The target is a 4'-phosphopantetheinyl transferase superfamily protein from Solirubrobacter.

Target sequence: MNVLLIEGPDPAALRARARTLGGQSRSYCAPYAVVAFHDGPVGVDIERVVDCDDRFAASITTPSERVPRDAAEIISLWSSKEALAKALGDAVAYDPRRLESPAAWRNGVNGAWHAQALTLPDGFRGWVCWR

Starting minibinder: MDLDDLSDDEFEDIFDEFFDYYPELKYKFLEFLNYIRNLDVSNFSEKKFIDMFKDDFGFDDFDHMPDEDEAKFLAIFKRRLKSILKKAQ

Predicted complex (target, then binder):
């Protein structure tokens, strides 16, 4: 499994370049794109850290998860669930209140599943999940 | 144009591109989608959903949004609603 970070000032050119790389999962957050390569299920996500209210933070946590209050922590939690849901093939319709964050997986592993926080520029958070 | 004809991958590109310009709106919209996911909304019109979003999530910036951007947001709104309502059946 491998993840590439690419950067470009033109969103259309950035997306065209990301698609030409031929990866299995992609995510965009200007000026960046991330592209994941894996022979199997994979999902990748990148998000900009912005202020979120407590209602959003609560809307993305299970009853057993601590509700995060810091903006970077909230966005990282959301990104981790987006990446997992993409890898599961359910990124649009899943309920984040019923999906445990892969950030809680011991050593980034849950059965055959793996998860890792991406190393990204300041102001961004991202995750990759694969099997 | 209706976004229903796009693949999920093509739709996600449009979603991400739009919310690069409206990042705070993104998370208000996502919060709304999480909210309605647990409601019995089988008889709600599209206008009802839009009014609920405006009224309950306090997004007053539609008056300051260019008409092109508002139309694109409403198309994204409709596509996401259809996905949620389809799963609820």
């Amino acid at each position: 499994m491998n993840v590439l970070l690419i950067e470009g000032p033109d969103p259309a050119a950035l997306r065209a370049r990301a698609r030409t790389l031929g990866g299995q999962s992609r995510s965009y957050c200007a000026p960046y794109a991330v592209v994941a390569f894996h022979d199997g299920p994979v999902g990748v996500d990148i998000e900009r850290v912005v202020d979120c209210d407590d209602r959003f933070a609560a809307s993305i946590t299970t009853p057993s998860e601590r509700v995060p209050r810091d903006a970077a922590e909230i966005i990282s939690l959301w990104s981790s669930k987006e990446a997992l849901a993409k890898a599961l093939g359910d990124a649009v319709a899943y309920d984040p209140r019923r999906l445990e964050s892969p950030a809680a997986w011991r050593n980034g592993v849950n059965g055959a599943w793996h998860a890792q926080a991406l190393t990204l520029p300041d102001g961004f958070r991202g995750w990759v999940c694969w099997r | 144009m209706d976004l229903d004809d796009l693949s999920d991958d093509e739709f996600e590109d449009i979603f991400d591109e739009f919310f690069d310009y409206y990042p705070e709106l993104k998370y208000k919209f996502l919060e709304f989608l999480n909210y309605i996911r647990n409601l019995d909304v089988s008889n709600f019109s599209e206008k009802k959903f839009i009014d609920m979003f405006k009224d309950d999530f306090g997004f007053d910036d539609f008056d300051h949004m260019p008409d092109e951007d508002e139309a694109k947001f409403l198309a994204i709104f409709k596509r996401r609603l259809k996905s949620i309502l389809k799963k609820a059946q």

All structures and binding effects described here are computed, and none has been measured.

## Mutant 1: positions 31 and 83

E31->Y with S83->A gives a better predicted binder than the starting design. In helix 2, E31 forms a salt bridge with the target's R55 but also sits near its negatively charged D53. Tyrosine gives up both interactions, still lies against R55 and F56, and reaches S59, so an aromatic ring may suit this patch better. A83, in helix 5, only grazes the target. Elsewhere, the binder's E12 pairs with target K86, and its R80 hydrogen-bonds to the target's V92 backbone. The credit can't be split, and both substitutions go into the incumbent, the best design so far.

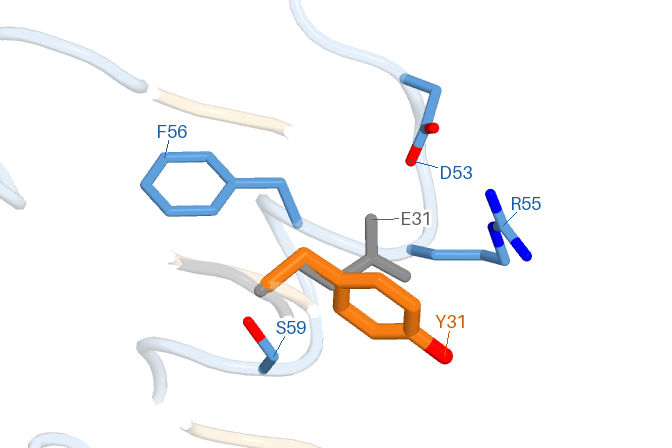
E31->Y beside target D53, R55, F56 and S59, with the old side chain gray, the new one orange and target residues blue. The close-ups each come from a single predicted structure, whose polar contacts are dashed; a bond that most other predictions lack is treated as absent in the text.

## Mutant 2: positions 16 and 20

D16->Q plus D20->F, both in helix 1, is predicted to be harmful. Glutamine rests on the target's Y28 just as aspartate does. F20 touches target P11 and A30, but cannot make D20's hydrogen bond to the A30 backbone, and the binder's E12 loses its salt bridge. The added nonpolar contact may not repay those polar losses. The incumbent stays.

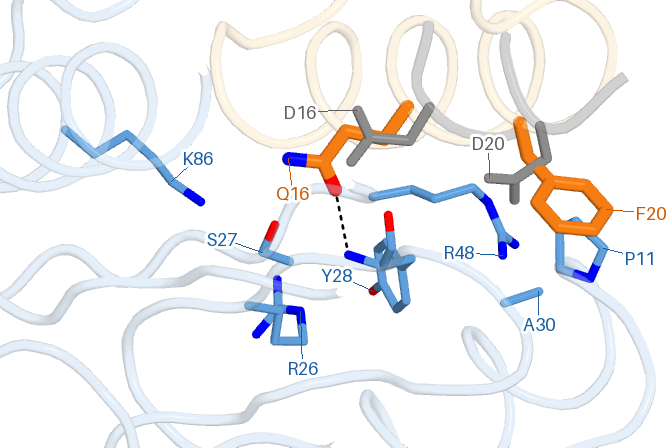
D20->F and D16->Q with target residues including P11, Y28 and A30.

## Mutant 3: positions 13 and 37

Combining D13->E with R37->A makes a far poorer predicted binder, which is dropped. The model cannot place it reliably, so there are no new contacts to read. In the incumbent, D13 pairs with the target's R19, while R37 hydrogen-bonds to the target's Y94 backbone and lies along D95. Alanine can't replace that reach, making it the likelier culprit, though this pair alone doesn't prove it.

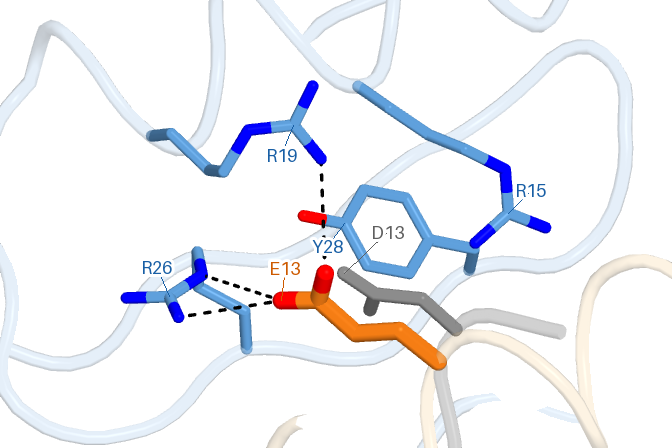
D13->E with target R15, R19, R26 and Y28.

## Mutant 4: positions 13 and 38

D13->E, now with N38->S, is predicted to be helpful, and both are kept. The longer glutamate bridges to the target's R26 as well as R19 and hydrogen-bonds to its Y28, while the binder's D9 lets go of R26. S38 gives up asparagine's hydrogen bond to target R97 and makes no lasting contact. The extra reach at 13 is the plausible gain, which also points to R37->A as the trouble in mutant 3.

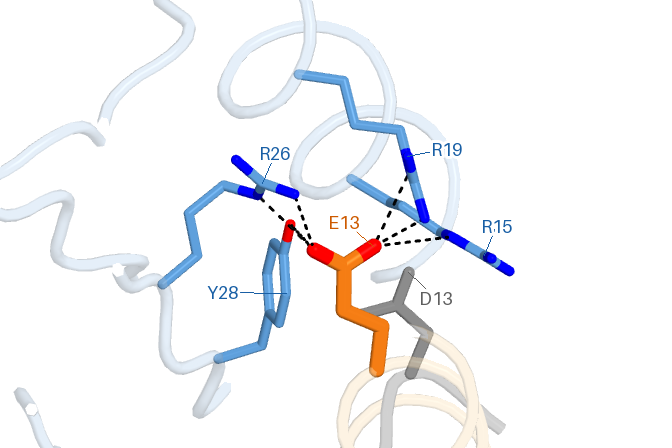
D13->E among target R15, R19, R26 and Y28.

## Mutant 5: positions 8 and 13

With D8->I and E13->H, the design is a poorer predicted binder than the incumbent. I8 touches the target's V92, as D8 does. Histidine sits against target R15 and Y28 but loses the salt bridges to R19 and R26, and the binder's D9 pairs with R26 again. A largely neutral ring is probably a weak replacement for an acid among these arginines. Neither substitution is kept.

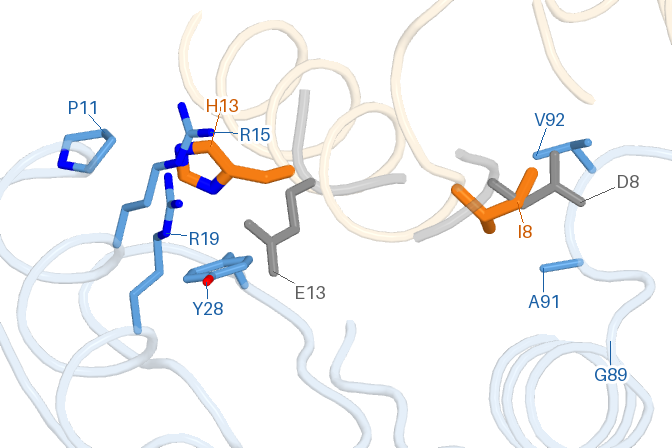
E13->H and D8->I with target residues including R15, R19, Y28 and V92.

## Mutant 6: positions 12 and 16

E12->L together with D16->E yields a better predicted binder. In the incumbent, E12 sits near the target's E82, a like charge. Leucine removes that repulsion and nestles against target K86 and V92. E16 keeps the hydrogen bond to the target's Y28 backbone and adds one to S27, although it approaches the acidic D45. Either change could be responsible, and this mutant becomes the incumbent.

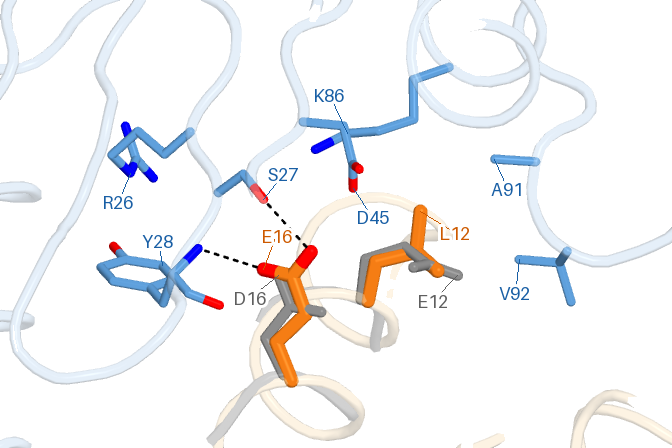
D16->E and E12->L with target residues including S27, Y28, D45, K86 and V92.

## Mutant 7: positions 38 and 87

The pair S38->V and K87->F is predicted to be harmless, with no real gain either. Valine, like serine, only brushes the target's R97. F87 keeps lysine's contact with target A93 but loses the salt bridge to D90, and the binder's R80 loses its hydrogen bond. Those interactions seem dispensable here, unless the new side chains compensate. The incumbent is unchanged.

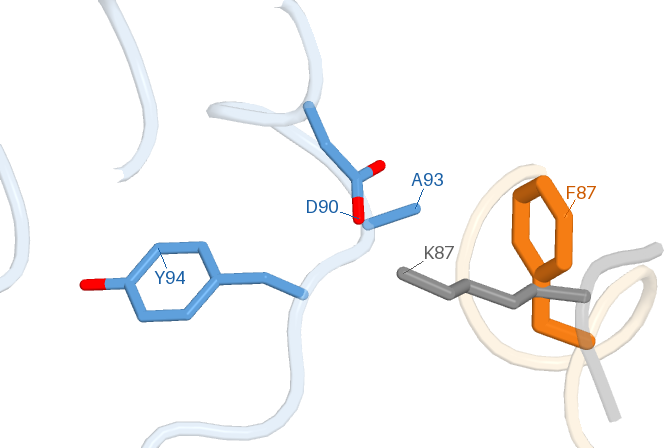
K87->F next to target D90, A93 and Y94.

## Mutant 8: positions 20 and 37

D20->E with R37->A is predicted to be harmful and is discarded. E20 preserves the salt bridge to target R15 and the hydrogen bond to the A30 backbone, losing only some close contact with A30. A37 forfeits arginine's hydrogen bonds to the backbone of target A93 and Y94 and hardly reaches D95. Both mutants carrying R37->A fare worse, which suggests that gripping this loop matters.

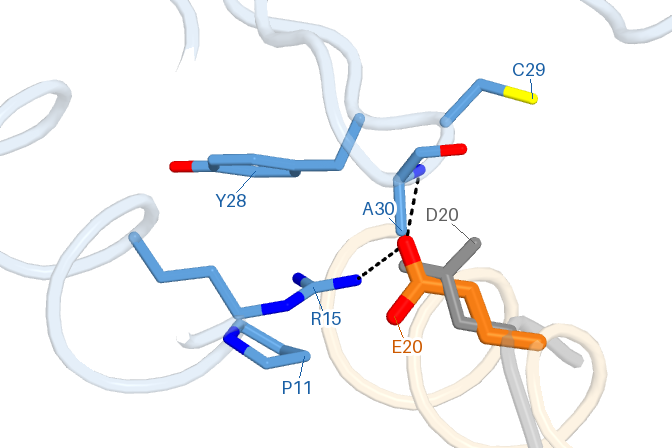
D20->E with target P11, R15, Y28, C29 and A30.

## Mutant 9: positions 30 and 87

A poorer predicted binder results from L30->A and K87->E. Alanine still touches the target's W78 but offers the ring much less surface than leucine. E87 turns the salt bridge with target D90 into a like-charge encounter, and the binder's L12 loses touch with K86. Since mutant 7 tolerates losing that bridge, the repulsion or the smaller side chain at 30 is the likelier cost. Both are left behind.

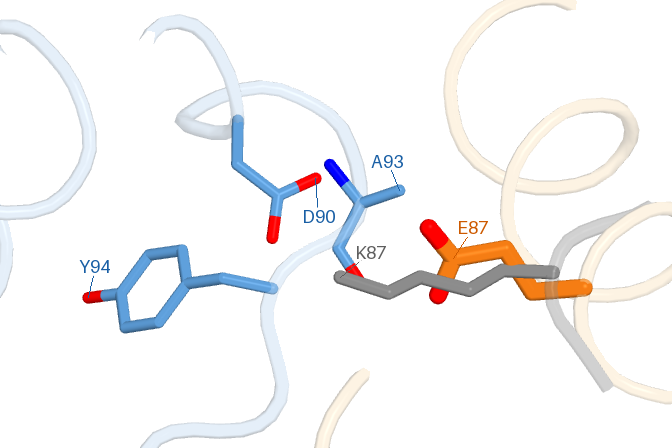
K87->E next to target D90, A93 and Y94.

## Mutant 10: positions 8 and 16

D8->N plus E16->R is predicted to be very harmful, so the incumbent stands. The binder docks differently: residue 8 leaves the target's V92 and ends up skimming R55, F56 and S59, and R16 finds no stable partner. Arginine might have paired with target D45, but it doesn't. Losing E16's hydrogen bonds and adding positive charge near the target's arginines may be what dislodges helix 1.

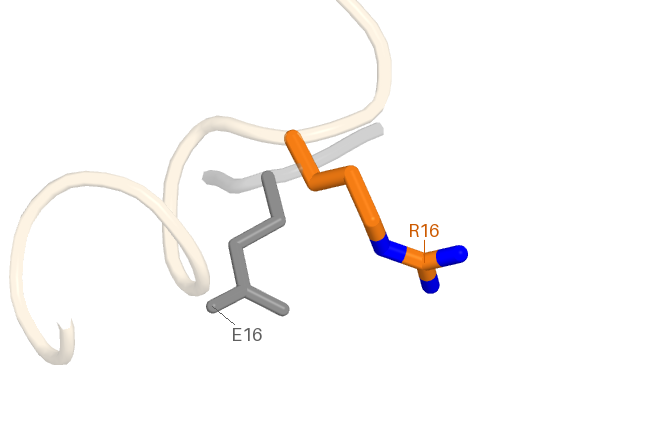
E16->R, with the earlier binder laid onto the mutant's pose and no target residues drawn.

## Mutant 11: positions 11 and 26

F11->L and K26->Y make a much poorer predicted binder and are not kept. L11 still contacts the target's V92. Y26 lies against target E47 and hydrogen-bonds to it, replacing lysine's salt bridge. Lost charge pairing could contribute, as could a smaller side chain at 11, but these modest contact changes don't explain so large a drop.

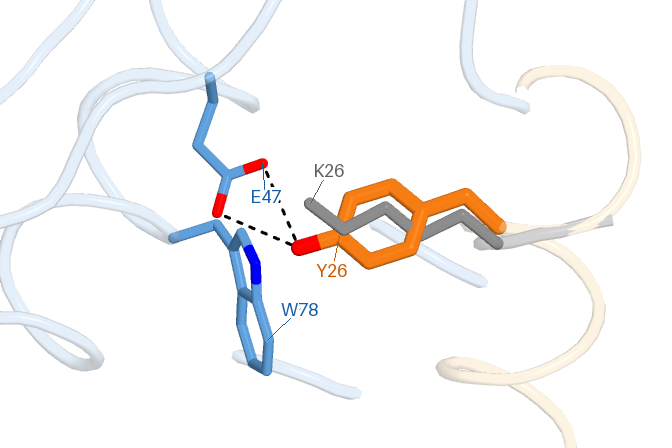
K26->Y with target E47 and W78.

## Mutant 12: positions 26 and 38

The substitutions K26->R and S38->D are predicted to be harmful. R26 on the binder keeps the salt bridge to target E47, and D38 gains one to target R97. However, the binder's R37 now sits close to R97, a like charge, and its L12 slips off K86. Those side effects may outweigh the new bridge, so the incumbent remains.

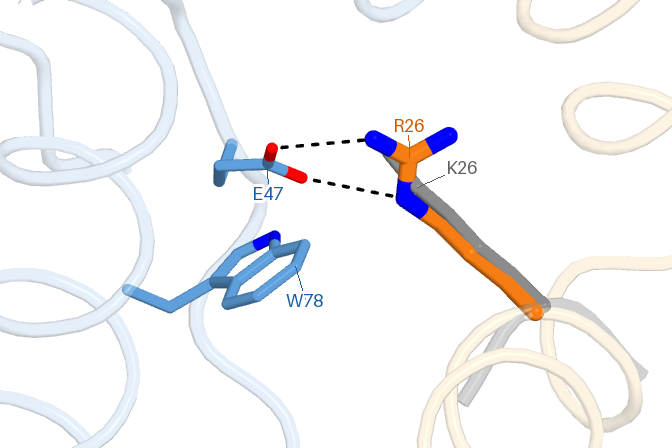
K26->R with target E47 and W78.

## Mutant 13: positions 16 and 34

E16->F with N34->W is a far poorer predicted binder and is set aside. No trustworthy complex emerges. In the incumbent, N34 fits against the target's S59 and P96, hydrogen-bonds to S59 and makes a backbone hydrogen bond to R97. Tryptophan may be too bulky there, and phenylalanine cannot make E16's hydrogen bonds, so either could be at fault.

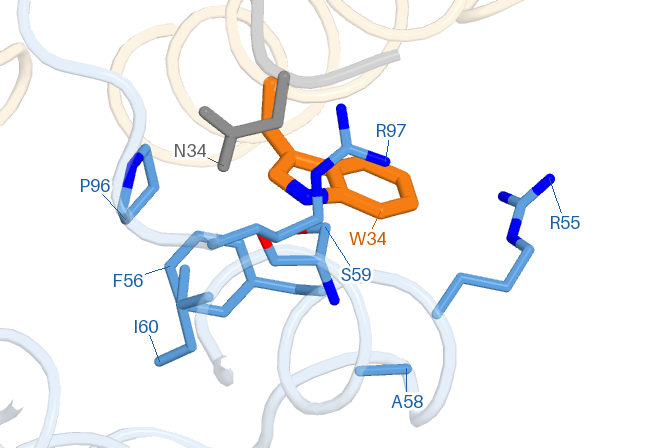
N34->W laid onto the earlier design's pose, with target residues including S59, P96 and R97.

## Mutant 14: positions 17 and 34

Although conservative on paper, E17->D plus N34->D is predicted to be severely harmful. The docking is again too uncertain to interpret. E17 rests against the target's R15, which a shorter acid might miss. D34 is about the size of asparagine but is charged and lacks the amide donor, so the site by target S59 may need a neutral polar group as well as a close fit. Neither goes forward.

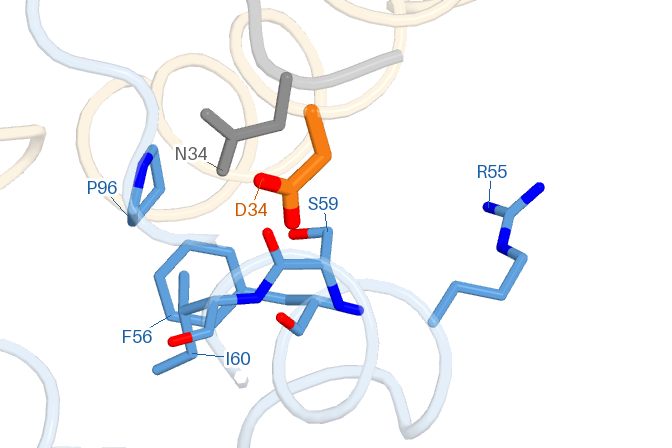
N34->D laid onto the earlier design's pose, with target R55, F56, S59, I60 and P96.

## Mutant 15: positions 27 and 38

Y27->D with S38->A leaves a much poorer predicted binder, also rejected. The model finds no convincing placement. The incumbent's Y27 lies among the target's V50, C52, F56 and I75 and hydrogen-bonds to E47. Aspartate would leave that hydrophobic patch unfilled and put an acid near E47. Residue 38 makes little contact, so the lost tyrosine is the probable cause.

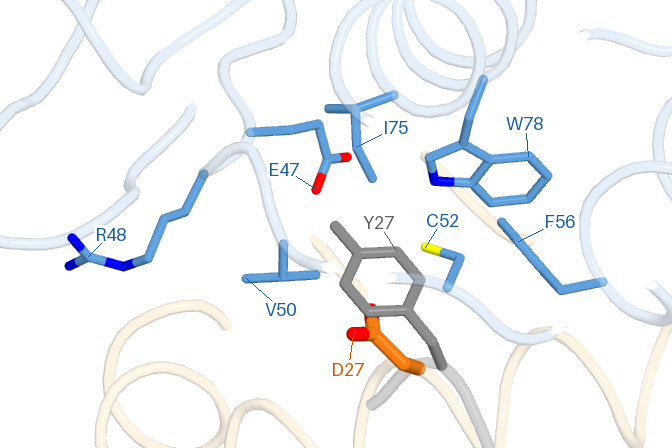
Y27->D laid onto the earlier design's pose, with target residues including E47, V50, C52, F56 and I75.

## Mutant 16: positions 13 and 87

Introducing E13->R and K87->I is predicted to be harmful, and the incumbent holds. R13 loses the salt bridges to target R19 and R26 and brings its positive charge up against R15, which pairs with the binder's E17. I87 keeps the contact with target A93 without the bridge to D90, much as the tolerated F87 does. That points to the charge reversal at 13, in line with mutant 5.

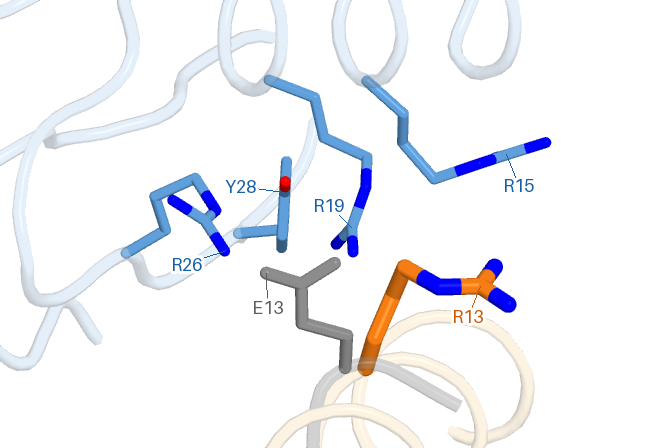
E13->R with target R15, R19, R26 and Y28.

## What the predictions favor

The best design is mutant 6, a far better predicted binder than the start, with a confidently modelled interface. It carries E12->L, D13->E, D16->E, E31->Y, N38->S and S83->A.

Final sequence: MDLDDLSDDEFLEIFEEFFDYYPELKYKFLYFLNYIRSLDVSNFSEKKFIDMFKDDFGFDDFDHMPDEDEAKFLAIFKRRLKAILKKAQ

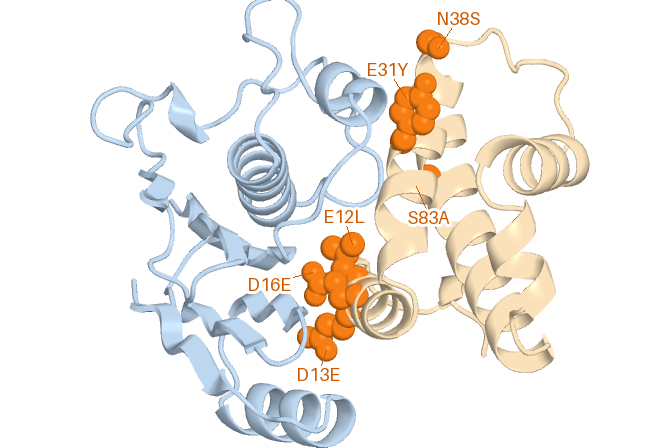
The final complex, with the target pale blue, the binder pale orange and side chains that differ from the start as orange spheres.

Because substitutions come in pairs, preferences at single positions are inferences. On helix 1, the predictions favor acids facing the target's arginines and neighboring strand: E13 for R19 and R26, E16 for S27 and the Y28 backbone, and D20 for R15 and the A30 backbone. Beside them, the nonpolar F11 and L12 cover target V92.

On helix 2, they favor Y27 in the hydrophobic patch around target V50 and F56, L30 against W78, and Y31 over R55 and F56. The polar positions appear to need a lysine at 26 for target E47, a small neutral amide at 34 for S59, and an arginine at 37 for the backbone of A93 and Y94. Positions 38 and 87 look more forgiving, though mutants with an acid at either fare worse.

The changes to avoid are positive charge at 13 or 16, aromatic replacements for the helix 1 acids, bulk or charge at 34, and shortening Y27, L30 or R37.